User: A tryptophan on a strand of the target, a DUF551 domain-containing protein, faces a nanobody's CDR3 loop.

Target sequence: MTEDRRRADIERIMEPLKANMPEAGDFGFEAIRRLGNPVPMLVQNSGGELLQLWLEPFGQDYWLEPGEAVYVTSHGTWNDHPFETVHEPGCLTVWATSFFATVTDREGNEFPPGRRDAT

Starting nanobody: QVQLVESGGGLVQPGGSLRLSCVDSRSITDSDTVNWYRQAPGKERELVAALFPLDLIKYADSVKGRFTISRDNAKNTVYLQMRDLKPEDTAVYYCNLKDILTGTRSPWGQGTQVTVSS

This is the structural model for those sequences.
């Protein structure tokens, strides 16, 4: 890969971040939803163990009990496809190529981030 | 293979400053996003700052104006400069890389402890 092509690839991947960046950097749930162009993806934990859902590129995690489901919804414009996923034991990583996504329950309420305290 | 080492933590009084470092055993490249996270006992790990390719930066609201992420390409090092530290900044701080071209994520390091206490 030449340096010129490498730079062009980086710039293409980063285009949605620039295009979708909210004014004043407001990354709140409602501000992200106002970007428009929603593309929902249902993520369901049908297994018997806790599932970590890792949302990239901002690195927020969510934890689904057996039987729980969430919508991961891309907002804003994207190139080629709205999502990329990586599957590992006990962990699903979702990359939103728009850079901005929300995670909700089936009713559309914001799903609480982070691992439930098991202490 | 990537091996990240965090350093620069310590005990500091409220209002003080620290600079955290993240050093990679191999080069940090222009396709890497560098992330700083923190985790206090009994709390969720949270993103503190991210340095994306093309020098785009995100900060958590709780640290905006007080923390600055930067890199020194000659030293293959990324920094988190923390100013006006508060007790709620007490946590173990971790850095992590994500290559946007390959999707490869670095392993988590041991982190560096920051304690803000009088």
């Amino acid at each position: 890969m030449t340096e010129d092509r490498r730079r062009a690839d980086i710039e293409r991947i980063m285009e949605p971040l620039k295009a979708n960046m909210p004014e004043a950097g407001d990354f709140g749930f409602e501000a992200i939803r106002r970007l428009g162009n929603p593309v929902p993806m249902l993520v369901q934990n049908s297994g018997g163990e806790l599932l970590q859902l890792w949302l990239e590129p901002f690195g927020q995690d969510y934890w689904l009990e057996p039987g729980e489901a969430v919508y991961v919804t891309s907002h804003g414009t994207w190139n080629d496809h709205p999502f990329e996923t990586v599957h590992e034991p006990g962990c699903l990583t979702v990359w939103a190529t728009s850079f901005f996504a929300t995670v909700t329950d089936r009713e559309g309420n914001e799903f609480p981030p982070g691992r439930r305290d098991a202490t | 293979q990537v091996q990240l080492v965090e350093s620069g933590g310590g005990l500091v009084q409220p209002g003080g400053s620290l600079r955290l470092s993240c050093v990679d055993s191999r080069s940090i490249t222009d396709s890497d996003t560098v992330n700083w996270y923190r985790q206090a006992p009994g709390k969720e790990r949270e993103l503190v700052a991210a340095l994306f390719p093309l020098d785009l930066i995100k900060y958590a609201d709780s640290v905006k104006g007080r923390f600055t992420i930067s890199r020194d390409n000659a030293k293959n090092t990324v920094y988190l400069q923390m100013r006006d530290l508060k007790p709620e900044d007490t946590a173990v701080y971790y850095c992590n890389l994500k290559d946007i071209l390959t999707g490869t994520r670095s392993p988590w390091g041991q982190g560096t402890q920051v304690t803000v206490s009088s």

How do the two meet?

Reply: Every structure and outcome here is a computed prediction, untested by experiment. Numbering runs sequentially along each chain, without an antibody scheme. That tryptophan is Trp95. All three CDRs touch the target's helical stretch from Arg6 to Lys18, while the nanobody's framework meets the target's Trp54 and Phe58.

User: Is the S31T/L54I mutant an improvement or a regression?

Reply: A predicted regression. In CDR1, Thr31 still touches the target's Ile10 but loses serine's hydrogen bond to Arg6. In CDR2, Leu54 covers the target's Ile10, Glu11 and Met14, whereas Ile54 reaches only Met14. Branching near the backbone may fit poorly at either position.

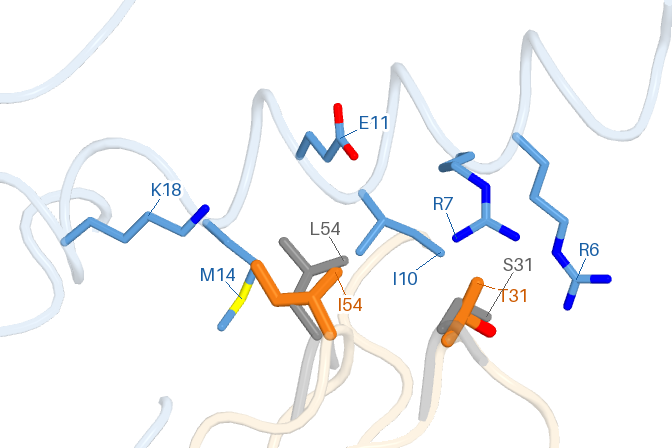
S31T and L54I near the target's Arg6, Ile10 and Met14, with old side chains gray, new ones orange and target residues blue. The close-ups each come from a single predicted structure, whose polar contacts are dashed; the description keeps to bonds found in a majority of the models.

User: Does the nanobody bind better with D30Y/R105Y?

Reply: No, it is predicted to bind worse. Tyr30 hydrogen-bonds to the target's Glu3 and packs along the helix, but gives up aspartate's salt bridge to Arg6. CDR3's Tyr105 rests on the target's Glu56, which arginine only grazes. The added packing may not repay the lost charge pair.

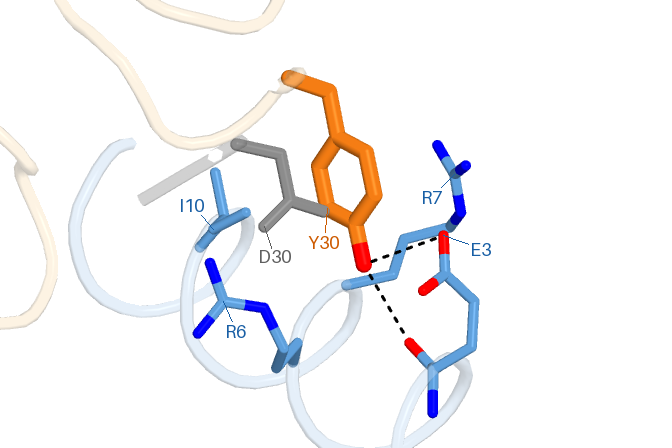
D30Y beside the target's Glu3, Arg6 and Ile10.

User: What does K98R do to binding?

Reply: Essentially nothing, by prediction. Both side chains at this CDR3 position pair with the target's Glu56 and lie against Trp95, so either long, positive residue seems to serve.

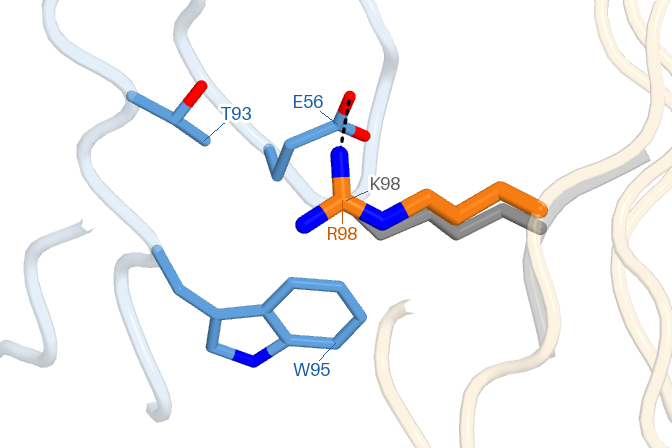
K98R with the target's Glu56 and Trp95.

User: If L54D/K58W were the only difference, would binding stay the same?

Reply: Yes, it is expected to. Asp54 trades leucine's helix packing for salt bridges to the target's Arg7 and Lys18. CDR2's Trp58 keeps lysine's contact with the target's Phe27 but leaves Phe58. Gains and losses may cancel.

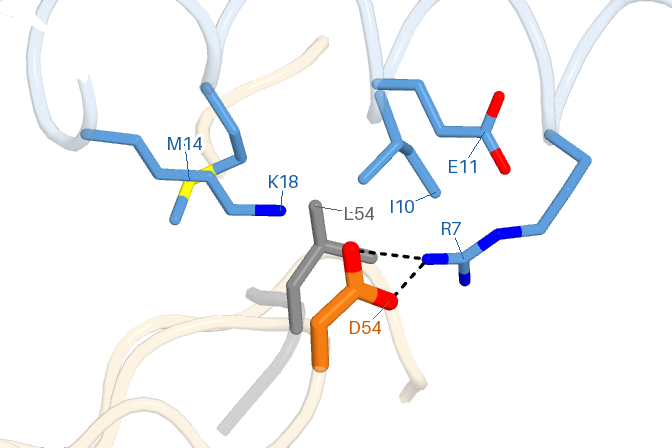
L54D among the target's Arg7, Met14 and Lys18.

User: Would it bind better or worse after T33I/V34I?

Reply: Better, in the prediction, and this becomes the working design. Neither original CDR1 residue touches the target steadily. Ile33 now packs on the target's Trp95, a natural partner for a hydrocarbon side chain. Ile34 still makes no lasting contact, though an indirect contribution remains possible.

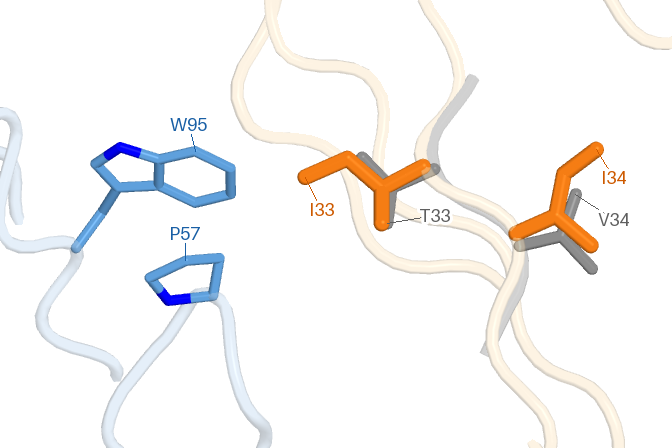
T33I and V34I near the target's Pro57 and Trp95.

User: Is I33G/F52Y a step up or down from there?

Reply: A predicted step down. Gly33 cannot reach the target's Trp95. CDR2's Tyr52 hydrogen-bonds to the backbone of the target's Pro57 and keeps Phe58, but loses phenylalanine's contacts with Met14, Leu17 and Phe99. Both substitutions give up hydrophobic packing, so either could be responsible.

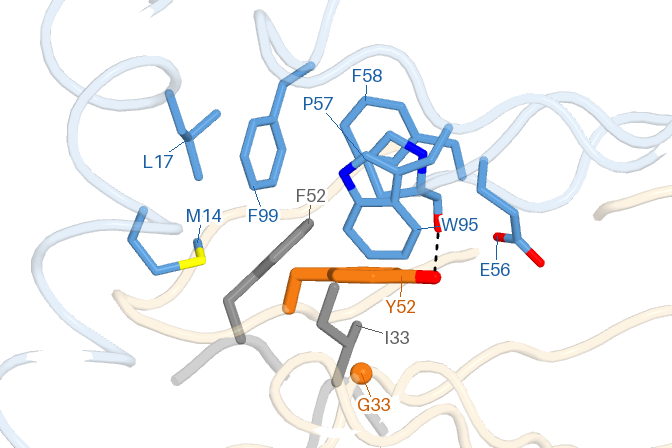
I33G and F52Y with the target's Met14, Pro57, Phe58 and Trp95.

User: Does D30Q improve binding?

Reply: No, predicted binding worsens. In the working design, Asp30 forms salt bridges with the target's Arg6 and Arg7, while neutral glutamine merely brushes Ile10. Attraction to those arginines apparently outweighs repulsion from the target's nearby Glu3.

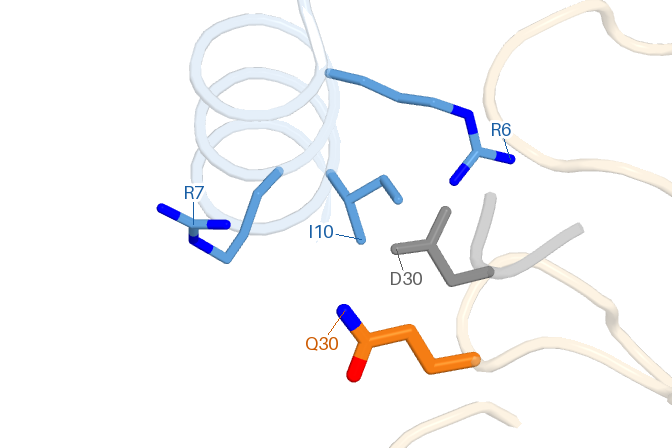
D30Q beside the target's Arg6, Arg7 and Ile10.

User: What follows from K58R/G103S?

Reply: Stronger predicted binding, so both join the working design. Arg58 lies against the target's Phe27 and Phe58, where lysine in this design meets only Phe27. In CDR3, Gly103 hardly touches the target, but Ser103 hydrogen-bonds to its Glu84 and engages Trp95 through packing and a backbone hydrogen bond. The credit cannot be divided.

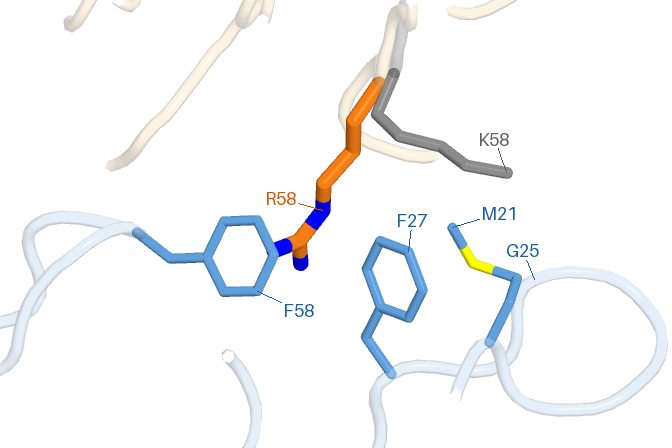
K58R with the target's Phe27 and Phe58.

User: Would binding hold steady with R105K?

Reply: Yes, it should, by prediction. Lysine preserves arginine's packing on the target's Trp54 and salt bridge to Glu56. An added hydrogen bond to Thr93 brings no evident gain.

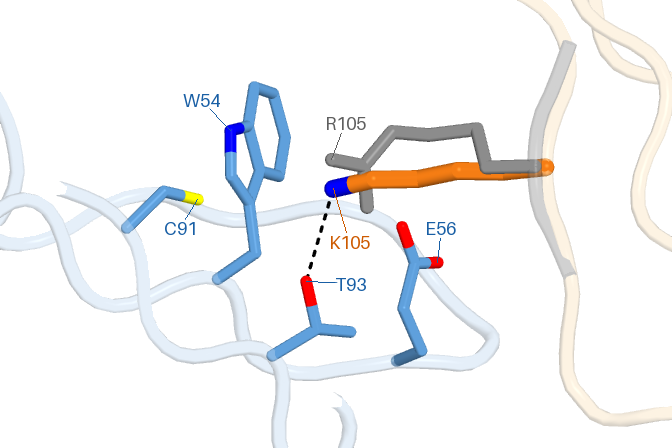
R105K near the target's Trp54, Glu56 and Thr93.

User: Better or worse after T29S/R105Y?

Reply: Worse, as modelled. CDR1's Ser29 loses threonine's hydrogen bond to the target's Arg6. Tyr105 gives up the target's Trp54 and Glu56 and only skims Thr93. The lost salt bridge is a plausible cause, but both substitutions remove contacts.

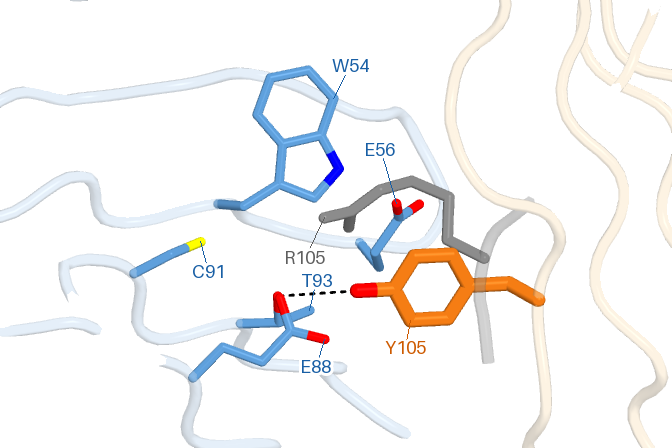
R105Y near the target's Trp54, Glu56 and Thr93.

User: Is P53G/D99E an improvement or a regression?

Reply: A large predicted regression. Gly53 loses proline's packing on the target's Met14, and CDR3's Glu99 loses aspartate's faint touch on Trp95. The nanobody's Thr29 and Ser31 also release the target's Arg6. Replacing rigid proline with flexible glycine may loosen CDR2, though Glu99 could also disturb its own loop.

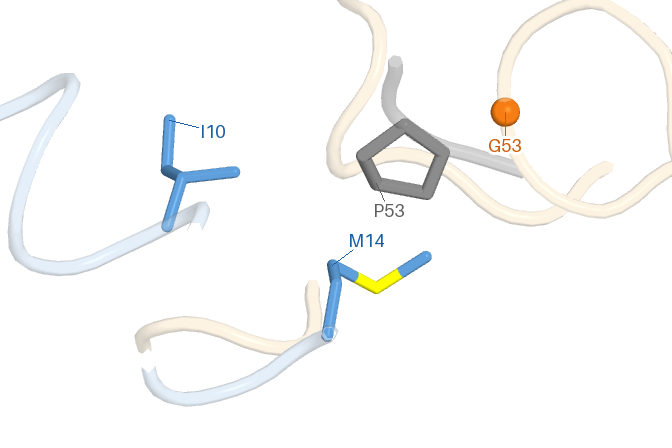
P53G beside the target's Ile10 and Met14.

User: Does it bind better with R58K/T104V?

Reply: No, worse in the prediction. Lys58 touches the target's Phe27 and Phe58 just as arginine does. CDR3's Val104 loses threonine's marginal contact with Trp95, and neighboring Ser103 stops packing there. These small shifts do not clearly explain the decline.

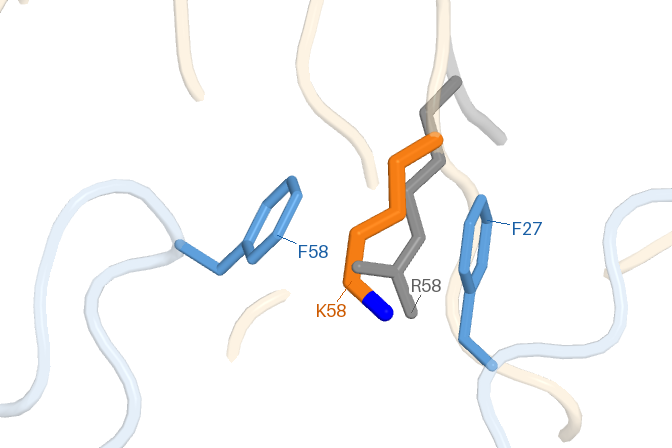
R58K with the target's Phe27 and Phe58.

User: What is the consequence of K98N/R105F?

Reply: Predicted binding weakens. Asn98 hydrogen-bonds to the target's Glu56 and Pro57 backbone but loses lysine's packing on Trp95. Phe105 keeps the contact with the target's Trp54. Neither is charged, so both salt bridges to Glu56 vanish, a likely cost.

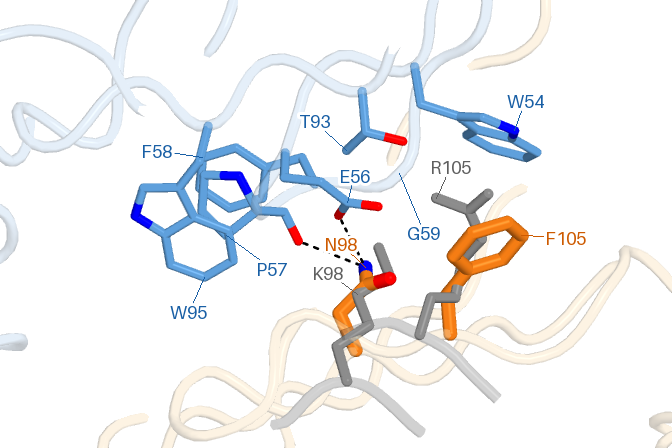
K98N and R105F around the target's Trp54, Glu56 and Trp95.

User: Would I100P alone leave binding unchanged?

Reply: No, it is predicted to fall sharply. CDR3's Ile100 packs against the target's Ile13 and Met14, which proline scarcely reaches. The nanobody's Thr29 and Asp30 also lose the target's Arg6, and Phe52 loses Met14. Proline probably both removes packing and distorts the loop.

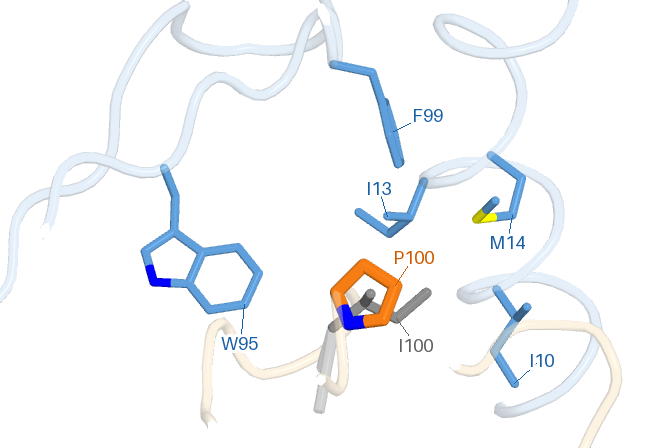
I100P among the target's Ile13, Met14 and Trp95.

User: Would it bind better or worse after S103V?

Reply: Neither; predicted binding is similar. Valine packs on the target's Trp95 without serine's hydrogen bonds to Trp95 and Glu84, which suggests those bonds are replaceable.

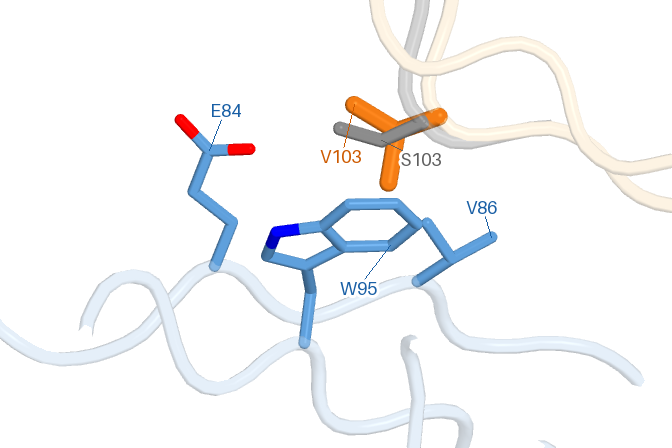
S103V with the target's Glu84 and Trp95.

User: Is F52I a gain or a loss?

Reply: A predicted loss. Isoleucine retains the target's Met14, Leu17 and Phe58 but no longer reaches Phe99. This hydrophobic pocket seems better filled by a flat phenyl ring.

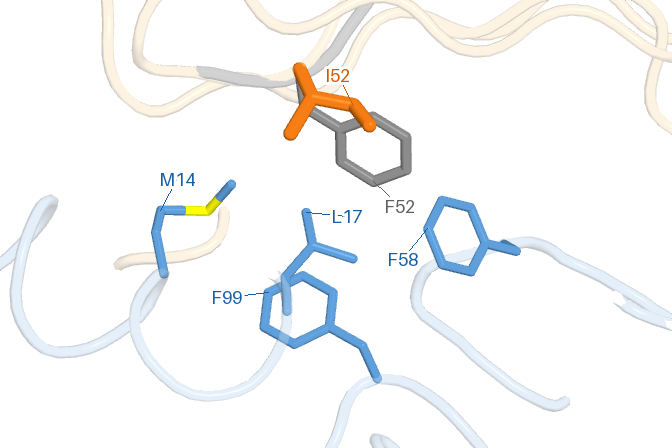
F52I among the target's Met14, Leu17, Phe58 and Phe99.

User: Does A50I make it bind better?

Reply: Yes, as predicted, and it enters the working design. CDR2's Ala50 has no steady contact, whereas isoleucine packs on the target's Pro57. The nanobody's Ile33 also settles against that proline, and Asn35 hydrogen-bonds to its backbone, replacing Lys98. Filling this space appears to outweigh small packing losses at the nanobody's Arg58 and Ser103.

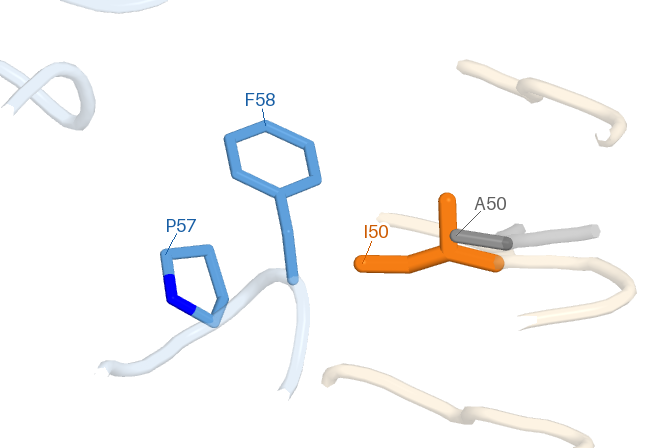
A50I beside the target's Pro57 and Phe58.

User: What does I50A/L54E do?

Reply: It weakens predicted binding. Restoring alanine undoes the new contacts around the target's Pro57. Glu54 swaps leucine's helix packing for a salt bridge to the target's Lys18, while sitting near the like-charged Glu11. The reversal alone could explain the drop, so glutamate's effect is uncertain.

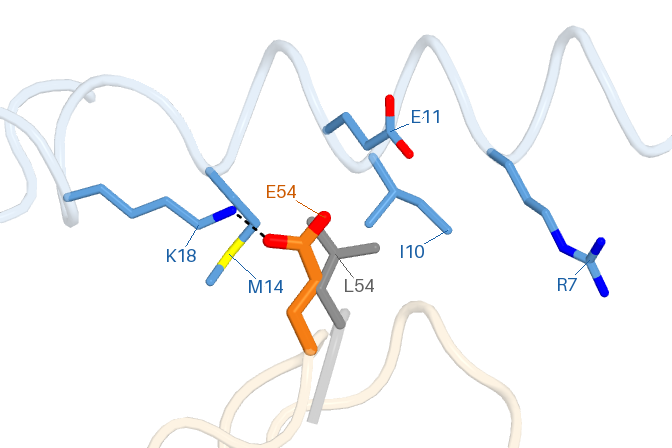
L54E among the target's Glu11, Met14 and Lys18.

User: Which design comes out best overall?

Reply: The one carrying T33I/V34I/A50I/K58R/G103S. It is predicted to bind far better than the starting nanobody, with a confidently modelled interface.

Final sequence: QVQLVESGGGLVQPGGSLRLSCVDSRSITDSDIINWYRQAPGKERELVAILFPLDLIRYADSVKGRFTISRDNAKNTVYLQMRDLKPEDTAVYYCNLKDILTSTRSPWGQGTQVTVSS

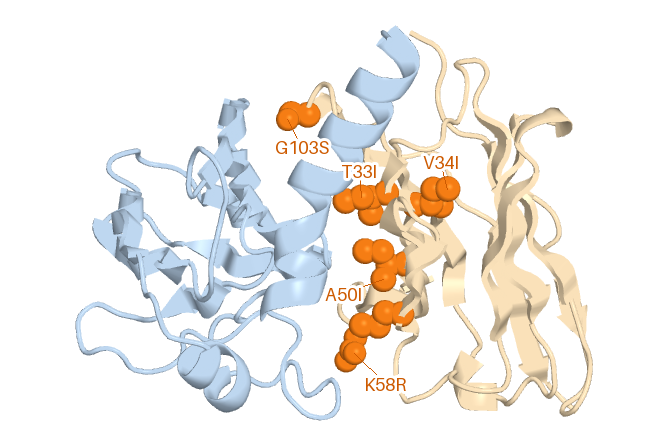
The final complex, with the target pale blue, the nanobody pale orange and the changed side chains as orange spheres.

User: What does this target want from a binder?

Reply: The predictions favor hydrophobic cover from the target's helix across to Pro57 and Trp95. On the nanobody, that means Phe52 in the pocket around the target's Met14, Leu17, Phe58 and Phe99, Ile100 against Ile13 and Met14, and Ile50 against Pro57. The nanobody's Ile33, Pro53 and Arg58 also look worth keeping, though their evidence comes from paired substitutions.

Around this core, they favor complementary charge: aspartate at nanobody position 30 for the target's Arg6, lysine or arginine at 98 for Glu56, and either at 105 near the strand's glutamates. Position 103 accepts serine or valine.

They disfavor proline at 100, isoleucine at 52, alanine at 50 and neutralizing Asp30. Less certainly, they also disfavor glycine at 33 or 53 and aromatic rings at 105.